# Reading the interface of a minibinder against an antitermination protein

The binder covers a mostly helical surface of an antitermination protein from Spartinivicinus, where a patch of leucine, isoleucine and phenylalanine side chains lies among charged and polar ones. It is a helical minibinder of 94 residues. All structures and outcomes described here come from computation, and none has been checked at the bench.

Target sequence: MVNANVMALLAHGSINYEGVPGGTPQLTAEDVAGALGMGNLPREAYLLGLLKYAGDKTVLHELDRLVQEYVIRVGVREGWREPWPKEKKKSLFFFLQFSRQMINEVLNENICKTCNGTGIYQHKSVTRKCNCNNGKKELNKSGLAKNCCIAYKNWHNTWHSRYLECLKQLHKWDQEINYQLLRYLFSKSS

Starting binder sequence: MSQVEKLKKEIKELFEKTKNNENAQRVRELLKEYLKTGDINVFYELLIAVARYYSELSKLMYVDDVTLTQEEEMELWGYIIDFIQKLMDEVEKE

This is the structural model for those sequences.
């Protein structure tokens, strides 16, 4: 079964099908995993690639841990303090949610439950336009604060910029994955 | 029995089996030190230790024969967090 994220990558127009008999090639999870293994991807990128592009959910527990460790290292470097010094358990679980939210964003897992990602829904046979962002849960500051279980004021003033900083690294890993897949799945004749 | 109910049972059994193992004891040790000192570096080490124990407990959710919806996955995350919170609450009651 071809993974939807691989199909989106192919549809983006980055891959040359010239010279491939019979049209679009069939890509398996094993083909994707093989391509990811051909290079020297960082461990985080490799696991993210297996998860996003090969559908391998068995790696997610390790990817969670690695992303959280990355976030912690940024926090140490930049002198971050815990969001609730007097509620230490709450601060700990915040960082778990903070890290998972970044992974979900890179996976496009912010699917609106009301419309199941379609942007429309049926209520008693009436089609309605969903209030979400075209089938995605709102990714603005308010939505992110809610998902991370933190007050909007604290998120807006402190944690949103930190979130975006760390998220850039996950996007960089995703770019490395895309380059690896394009190179090793389809660069046969070059 | 639903796949979620089966996994909850397995997670509970895994927690009971592991609650005195190396990962769980590391969480206890670091929590005690953090409560005593308020040291941010101890907090960071505690966060890593919690992530490791969480990863150990959540591994059951991500084996080949398990297929979960997003809602089911989030329900199980909450369940695992409750066990880790219970372990931490025990340290605080000491």
């Amino acid at each position: 079964m071809v993974n939807a994220n691989v199909m989106a990558l192919l549809a983006h127009g980055s891959i040359n099908y010239e010279g491939v008999p019979g049209g679009t090639p069939q890509l398996t999870a094993e083909d994707v995993a093989g391509a990811l293994g051909m290079g020297n991807l960082p461990r985080e990128a490799y696991l993210l690639g297996l998860l996003k592009y090969a559908g391998d959910k068995t790696v997610l527990h390790e990817l969670d841990r690695l992303v959280q460790e990355y976030v912690i290292r940024v926090g140490v470097r930049e002198g971050w303090r815990e969001p609730w010094p007097k509620e230490k358990k709450k601060s700990l679980f915040f960082f778990l949610q903070f890290s998972r939210q970044m992974i979900n964003e890179v996976l496009n897992e912010n699917i609106c439950k009301t419309c199941n990602g379609t942007g429309i829904y049926q209520h008693k046979s009436v089609t309605r336009k969903c209030n979400c962002n075209n089938g995605k849960k709102e990714l603005n500051k308010s939505g992110l604060a809610k998902n991370c279980c933190i007050a909007y004021k604290n998120w807006h003033n402190t944690w949103h910029s930190r979130y975006l900083e760390c998220l850039k690294q996950l996007h960089k890993w995703d770019q490395e994955i895309n380059y690896q897949l394009l190179r090793y799945l389809f660069s046969k004749s070059s | 029995m639903s796949q979620v109910e089966k996994l909850k049972k397995e997670i509970k059994e895994l927690f009971e089996k592991t609650k005195n193992n190396e990962n769980a004891q590391r969480v206890r040790e670091l929590l005690k030190e953090y409560l005593k000192t308020g040291d941010i570096n101890v907090f960071y080490e505690l966060l890593i230790a919690v992530a490791r124990y969480y990863s150990e407990l959540s591994k059951l959710m991500y084996v080949d024969d398990v297929t979960l919806t997003q809602e089911e996955e989030m329900e199980l995350w909450g369940y695992i967090i409750d066990f880790i919170q219970k372990l931490m609450d025990e340290v605080e009651k000491e």

Each mutant makes one edit to the parent sequence, meaning the best binder design so far.

## L47V

Binder Leu47, on helix 3, rests against target Gln68, Ile72, Leu92 and Phe95. With valine there, predicted binding is about the same, and the parent sequence stands. Valine reaches the same residues and its backbone hydrogen-bonds to Gln68, so a smaller hydrophobic group seems sufficient.

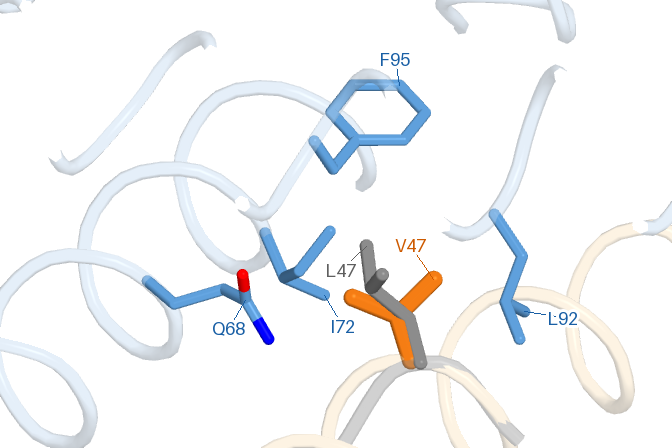
L47V, with the old side chain gray, the new one orange, and target Gln68, Ile72, Leu92 and Phe95 blue. The close-ups each come from a single predicted structure, whose polar contacts are dashed; the discussion ignores those that don't recur across predictions.

## K59Q

Glutamine replaces binder Lys59, a helix 3 residue lying against target His61. This mutant is predicted to bind worse and is set aside. Glutamine still meets His61, so that contact does not explain the loss, though the missing positive charge may matter.

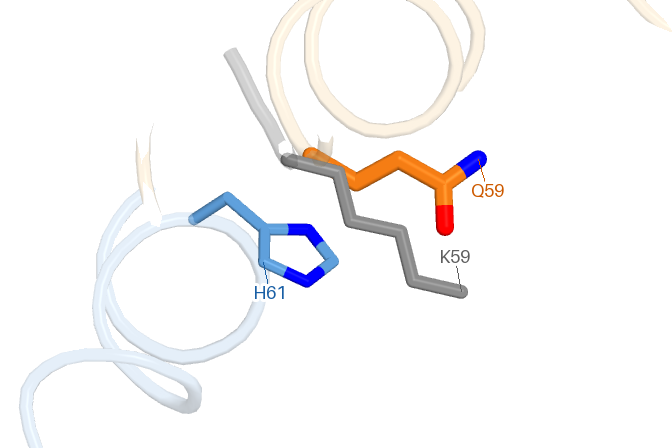
K59Q beside target His61.

## W77K

Binder Trp77, on helix 4, only grazes target Arg100. Changing it to lysine gives a predicted gain, and W77K enters the parent sequence. Lysine hydrogen-bonds to target Gln97, while binder Arg52 gains a salt bridge to target Glu69. These may outweigh having a positive charge near Arg100.

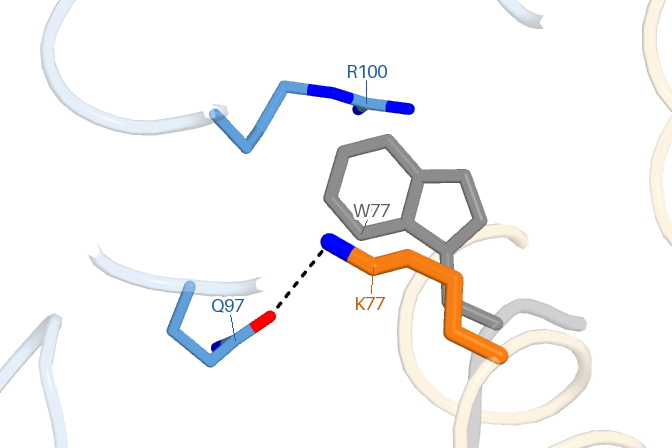
W77K with target Gln97 and Arg100.

## I81T

This edit puts threonine in place of binder Ile81, which brushes target Phe93 from helix 4. The mutant is predicted to bind about as well, so isoleucine stays. Threonine meets target Lys89 instead, perhaps trading one modest contact for another.

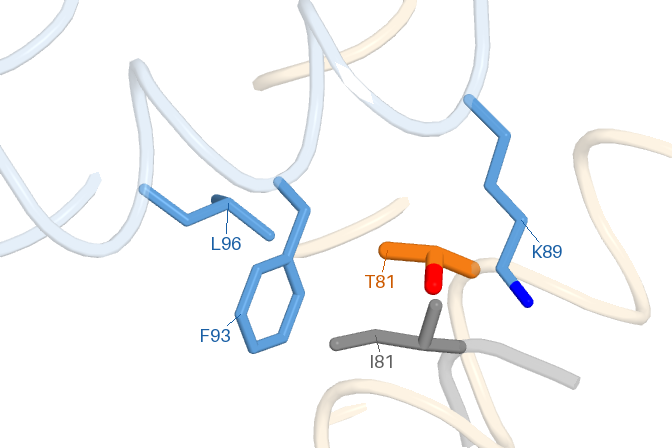
I81T near target Lys89, Phe93 and Leu96.

## R52D

Binder Arg52, on helix 3, pairs with target Glu69 while lying against the like-charged target Arg65. Aspartate reverses its charge, and the mutant is predicted to bind far more weakly. The new side chain forms a salt bridge with Arg65 but gives up Glu69, suggesting that Glu69 is the more valuable partner. Arginine is retained.

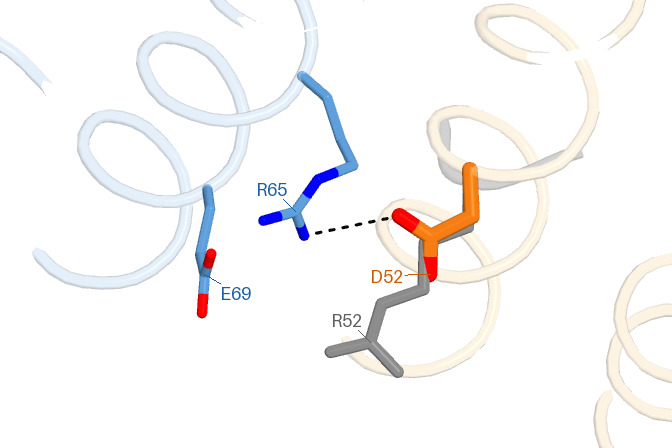
R52D with target Arg65 and Glu69.

## Y62Q

In the loop after helix 3, binder Tyr62 contacts target Leu60 and His61 and hydrogen-bonds to target Arg100. Glutamine here makes a much poorer predicted binder and is not kept. It stays against Leu60 and His61, even bonding to the His61 backbone, but apparently cannot make up for the ring and the link to Arg100.

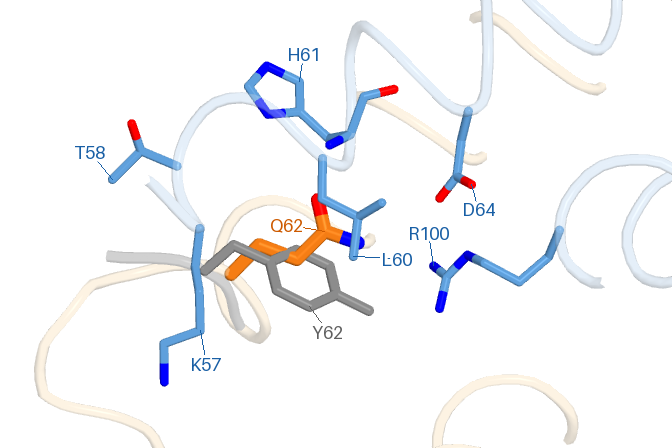
Y62Q among target residues including Leu60, His61 and Arg100.

## Y62V

Valine, small and branched, now replaces the same binder tyrosine beside target Leu60, His61 and Arg100. The predicted loss is large, and tyrosine remains. The modelled placement of this mutant is too uncertain for its contacts to be interpreted.

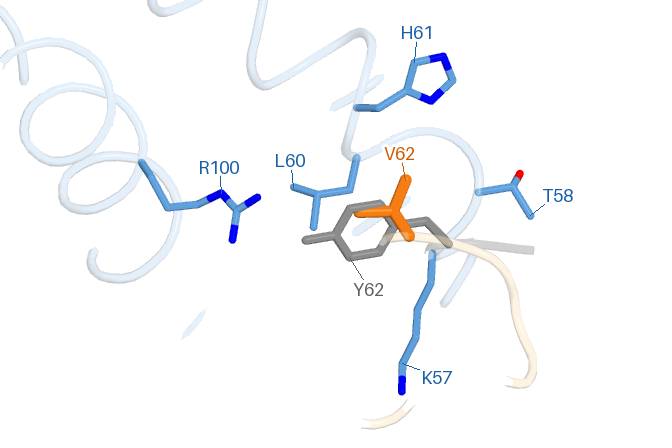
Y62V with target Lys57, Thr58, Leu60, His61 and Arg100.

## A51G

Binder Ala51 touches target Gln68 from helix 3, and glycine removes its methyl group. Predicted binding hardly moves, leaving the parent sequence as it is. Glycine makes only glancing contact with target Arg65 and Gln68, so the methyl probably contributes little.

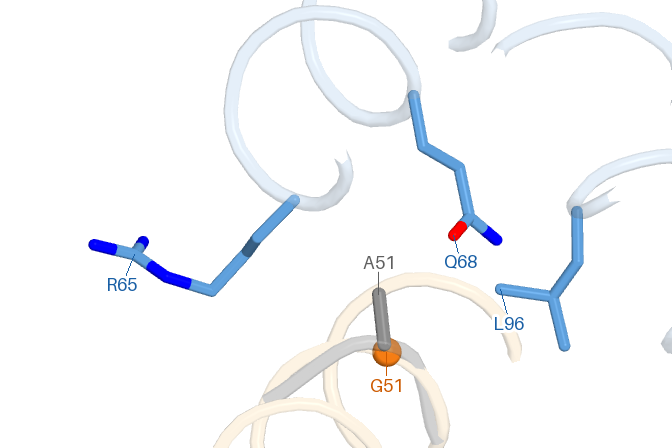
A51G near target Arg65, Gln68 and Leu96.

## Y62F

Phenylalanine keeps the ring of binder Tyr62, which lies against target Leu60 and His61, but lacks the hydroxyl available to target Arg100. The mutant is predicted to bind far worse and is dropped. The ring contacts survive while the Arg100 hydrogen bond disappears. Since the two side chains differ only in the hydroxyl, that bond is the likely explanation.

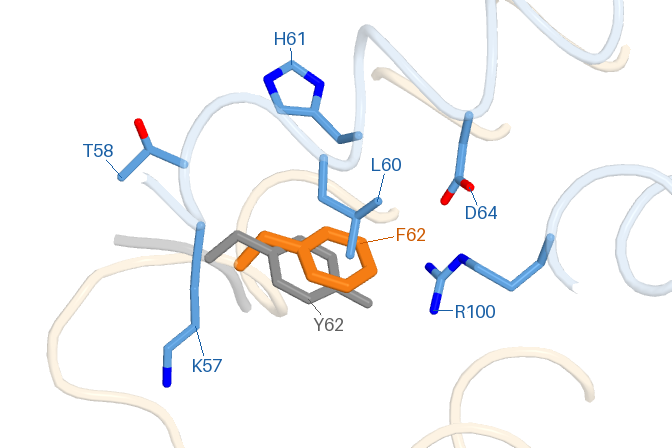
Y62F among target residues including Leu60, His61 and Arg100.

## L31Y

Binder Leu31, on helix 2, has no consistent contact with the target. With tyrosine in its place, the design is predicted to bind more tightly, and L31Y joins W77K in the parent sequence. The longer side chain reaches target Lys88, plausibly extending the interface, since an aromatic ring can lie along a lysine's hydrocarbon stem.

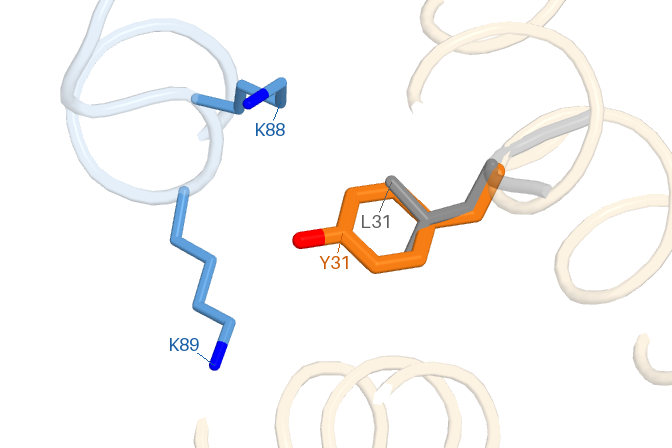
L31Y beside target Lys88 and Lys89.

## Y54Q

On helix 3, binder Tyr54 leans against target Leu96. Substituting glutamine yields a poorer predicted binder, so tyrosine stays. Glutamine also touches Leu96, but a polar amide is probably a less suitable partner for leucine than a broad ring.

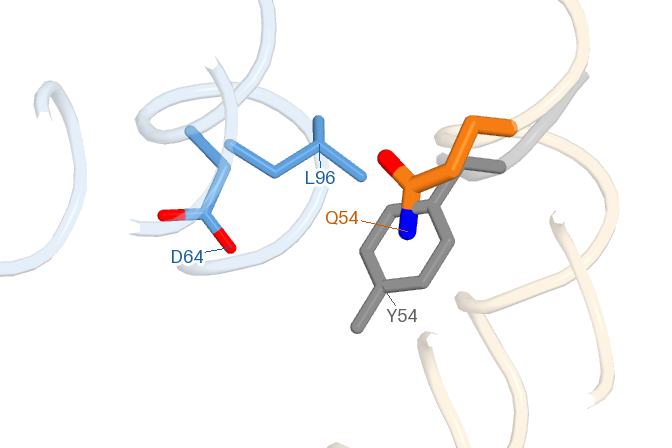
Y54Q with target Asp64 and Leu96.

## R52P

Proline replaces binder Arg52, the neighbor of target Arg65 and salt-bridge partner of target Glu69. A large predicted loss follows, and the edit is discarded. Proline touches Arg65 but, like aspartate, loses the Glu69 bridge. Lacking a backbone amide hydrogen, it may also strain helix 3.

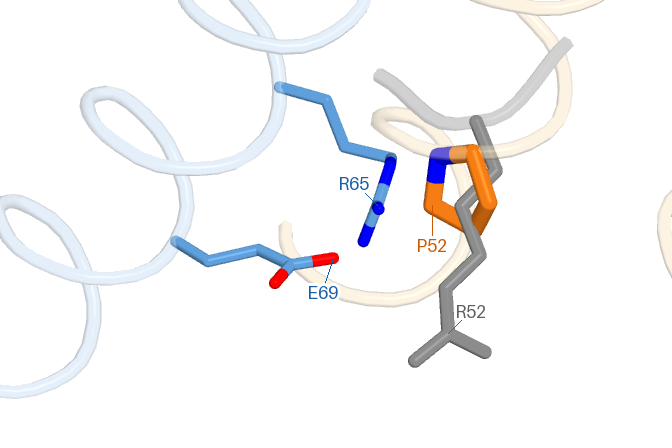
R52P with target Arg65 and Glu69.

## Y62I

Isoleucine takes the place of binder Tyr62, next to target Leu60, His61 and Arg100. This mutant is predicted to bind much more weakly and is not carried forward. Isoleucine touches target Lys57, Thr58, Leu60 and His61, but the Arg100 bond is gone, as are the hydrogen bonds from binder Ser55 to His61. Nonpolar contact seems a poor substitute for them.

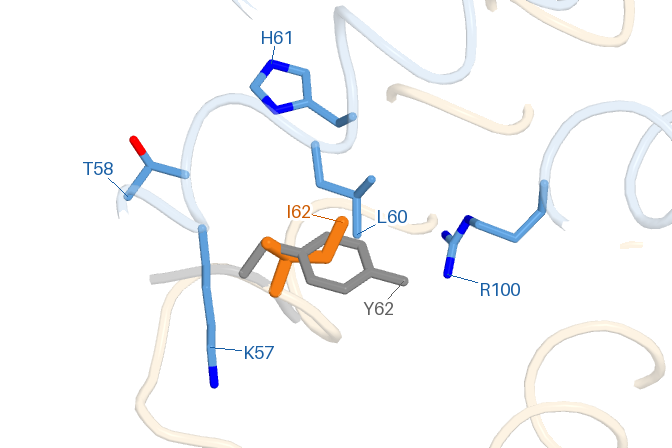
Y62I with target Lys57, Thr58, Leu60, His61 and Arg100.

## S58R

Binder Ser58, on helix 3, lightly touches target His61. Enlarging it to arginine makes a far poorer predicted binder, so serine remains. Arginine gains a salt bridge to target Asp64 but sits near target Arg100, and binder Ser55 loses a backbone hydrogen bond to His61. Repulsion and crowding may cost more than the bridge returns.

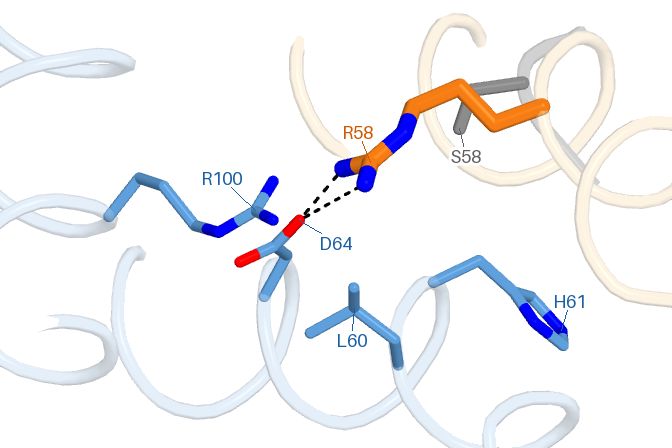
S58R with target Leu60, His61, Asp64 and Arg100.

## I48F

Binder Ile48, against target Ile72 from helix 3, becomes phenylalanine. Predicted binding is essentially unchanged, and the parent sequence keeps isoleucine. The ring holds on to Ile72 and also reaches target Glu69, a charged residue that probably offers it little.

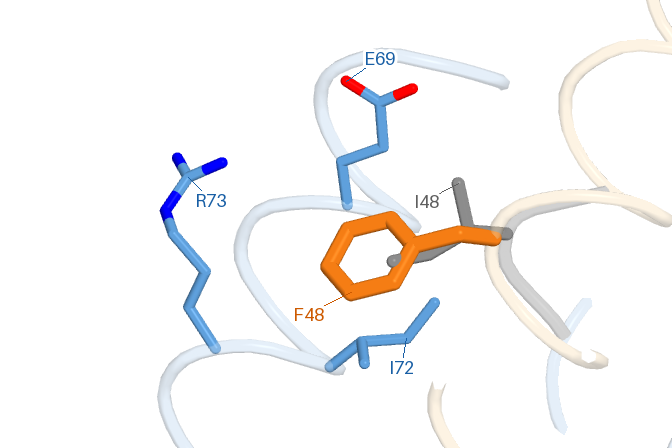
I48F near target Glu69, Ile72 and Arg73.

## E73N

From helix 4, binder Glu73 forms a salt bridge with target Arg100. With the shorter, neutral asparagine, the mutant is predicted to bind much worse and is set aside. Asparagine scarcely reaches Arg100, which points to the lost charge pair as the cause.

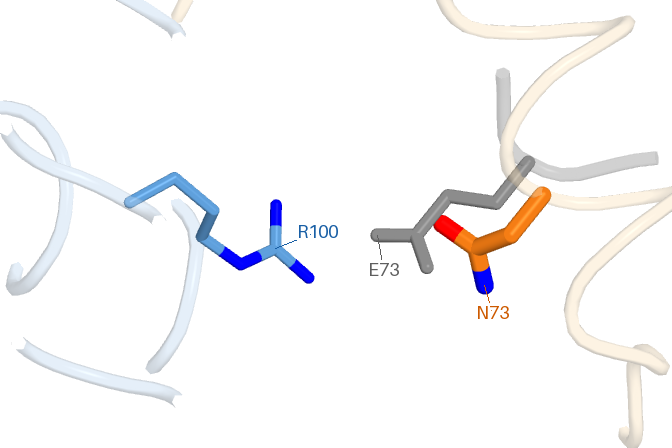
E73N beside target Arg100.

## M74N

Asparagine replaces binder Met74, a helix 4 residue in contact with target Gln97. The result is a better predicted binder, which becomes the parent sequence. Asparagine itself only skims target Lys113, while contacts appear elsewhere, including binder Ile40 with target Glu82 and binder Tyr44 with target Gly75. The binder may settle differently, but the local contacts do not explain the gain.

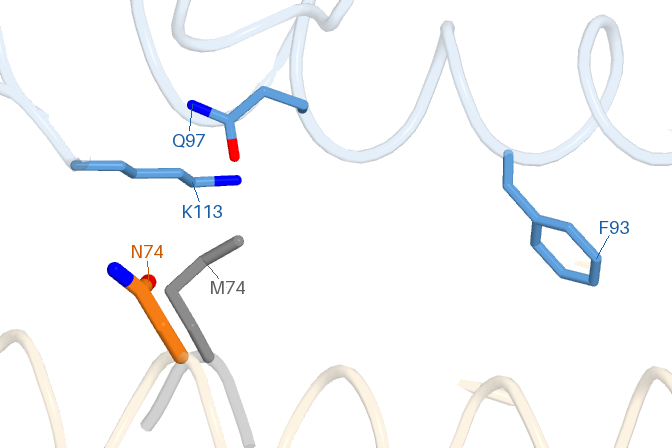
M74N with target Phe93, Gln97 and Lys113.

## L31Y, M74N and W77K together

The best design in the series carries these three edits and is predicted to bind far better than the start. Its interface is modelled with confidence, although the hydrogen bond from binder Lys77 to target Gln97 no longer appears.

Final binder sequence: MSQVEKLKKEIKELFEKTKNNENAQRVRELYKEYLKTGDINVFYELLIAVARYYSELSKLMYVDDVTLTQEEENELKGYIIDFIQKLMDEVEKE

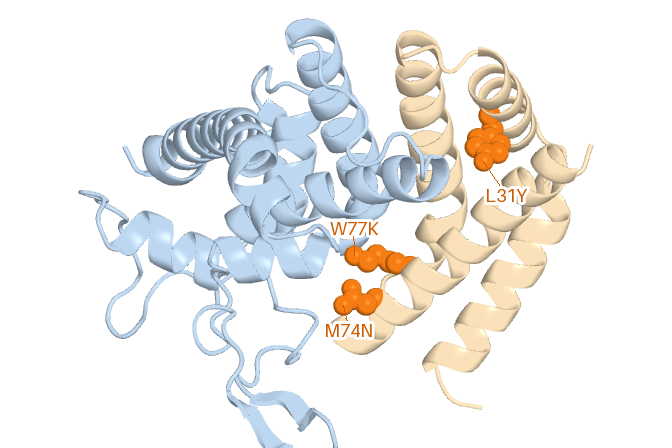
The final complex, with the target pale blue, the binder pale orange, and the side chains changed by L31Y, M74N and W77K as orange spheres.

## What this target wants from a binder

The predictions favor specific polar partners for the target's charges. Target Arg100 is best served by a glutamate at binder position 73 and a tyrosine, hydroxyl included, at 62. Target Glu69 pairs with an arginine at binder position 52.

In the modelled hydrophobic center, binder Phe43, Tyr44, Leu46, Leu47 and Ile84 cover target Ile72, Leu92, Phe93 and Phe95. Of these binder residues only Leu47 is varied, and it tolerates valine. Binder positions 48, 51 and 81 also accept the edit tried at each. Elsewhere on the binder, the predictions prefer tyrosines at 31 and 54, lysines at 59 and 77, and asparagine at 74.

They argue against aspartate or proline at binder position 52, a bulky positive residue at 58, and edits that give up the bonds to target Arg100. As R52D and S58R show, a new salt bridge can accompany a large predicted loss, so weigh each added contact against what it displaces.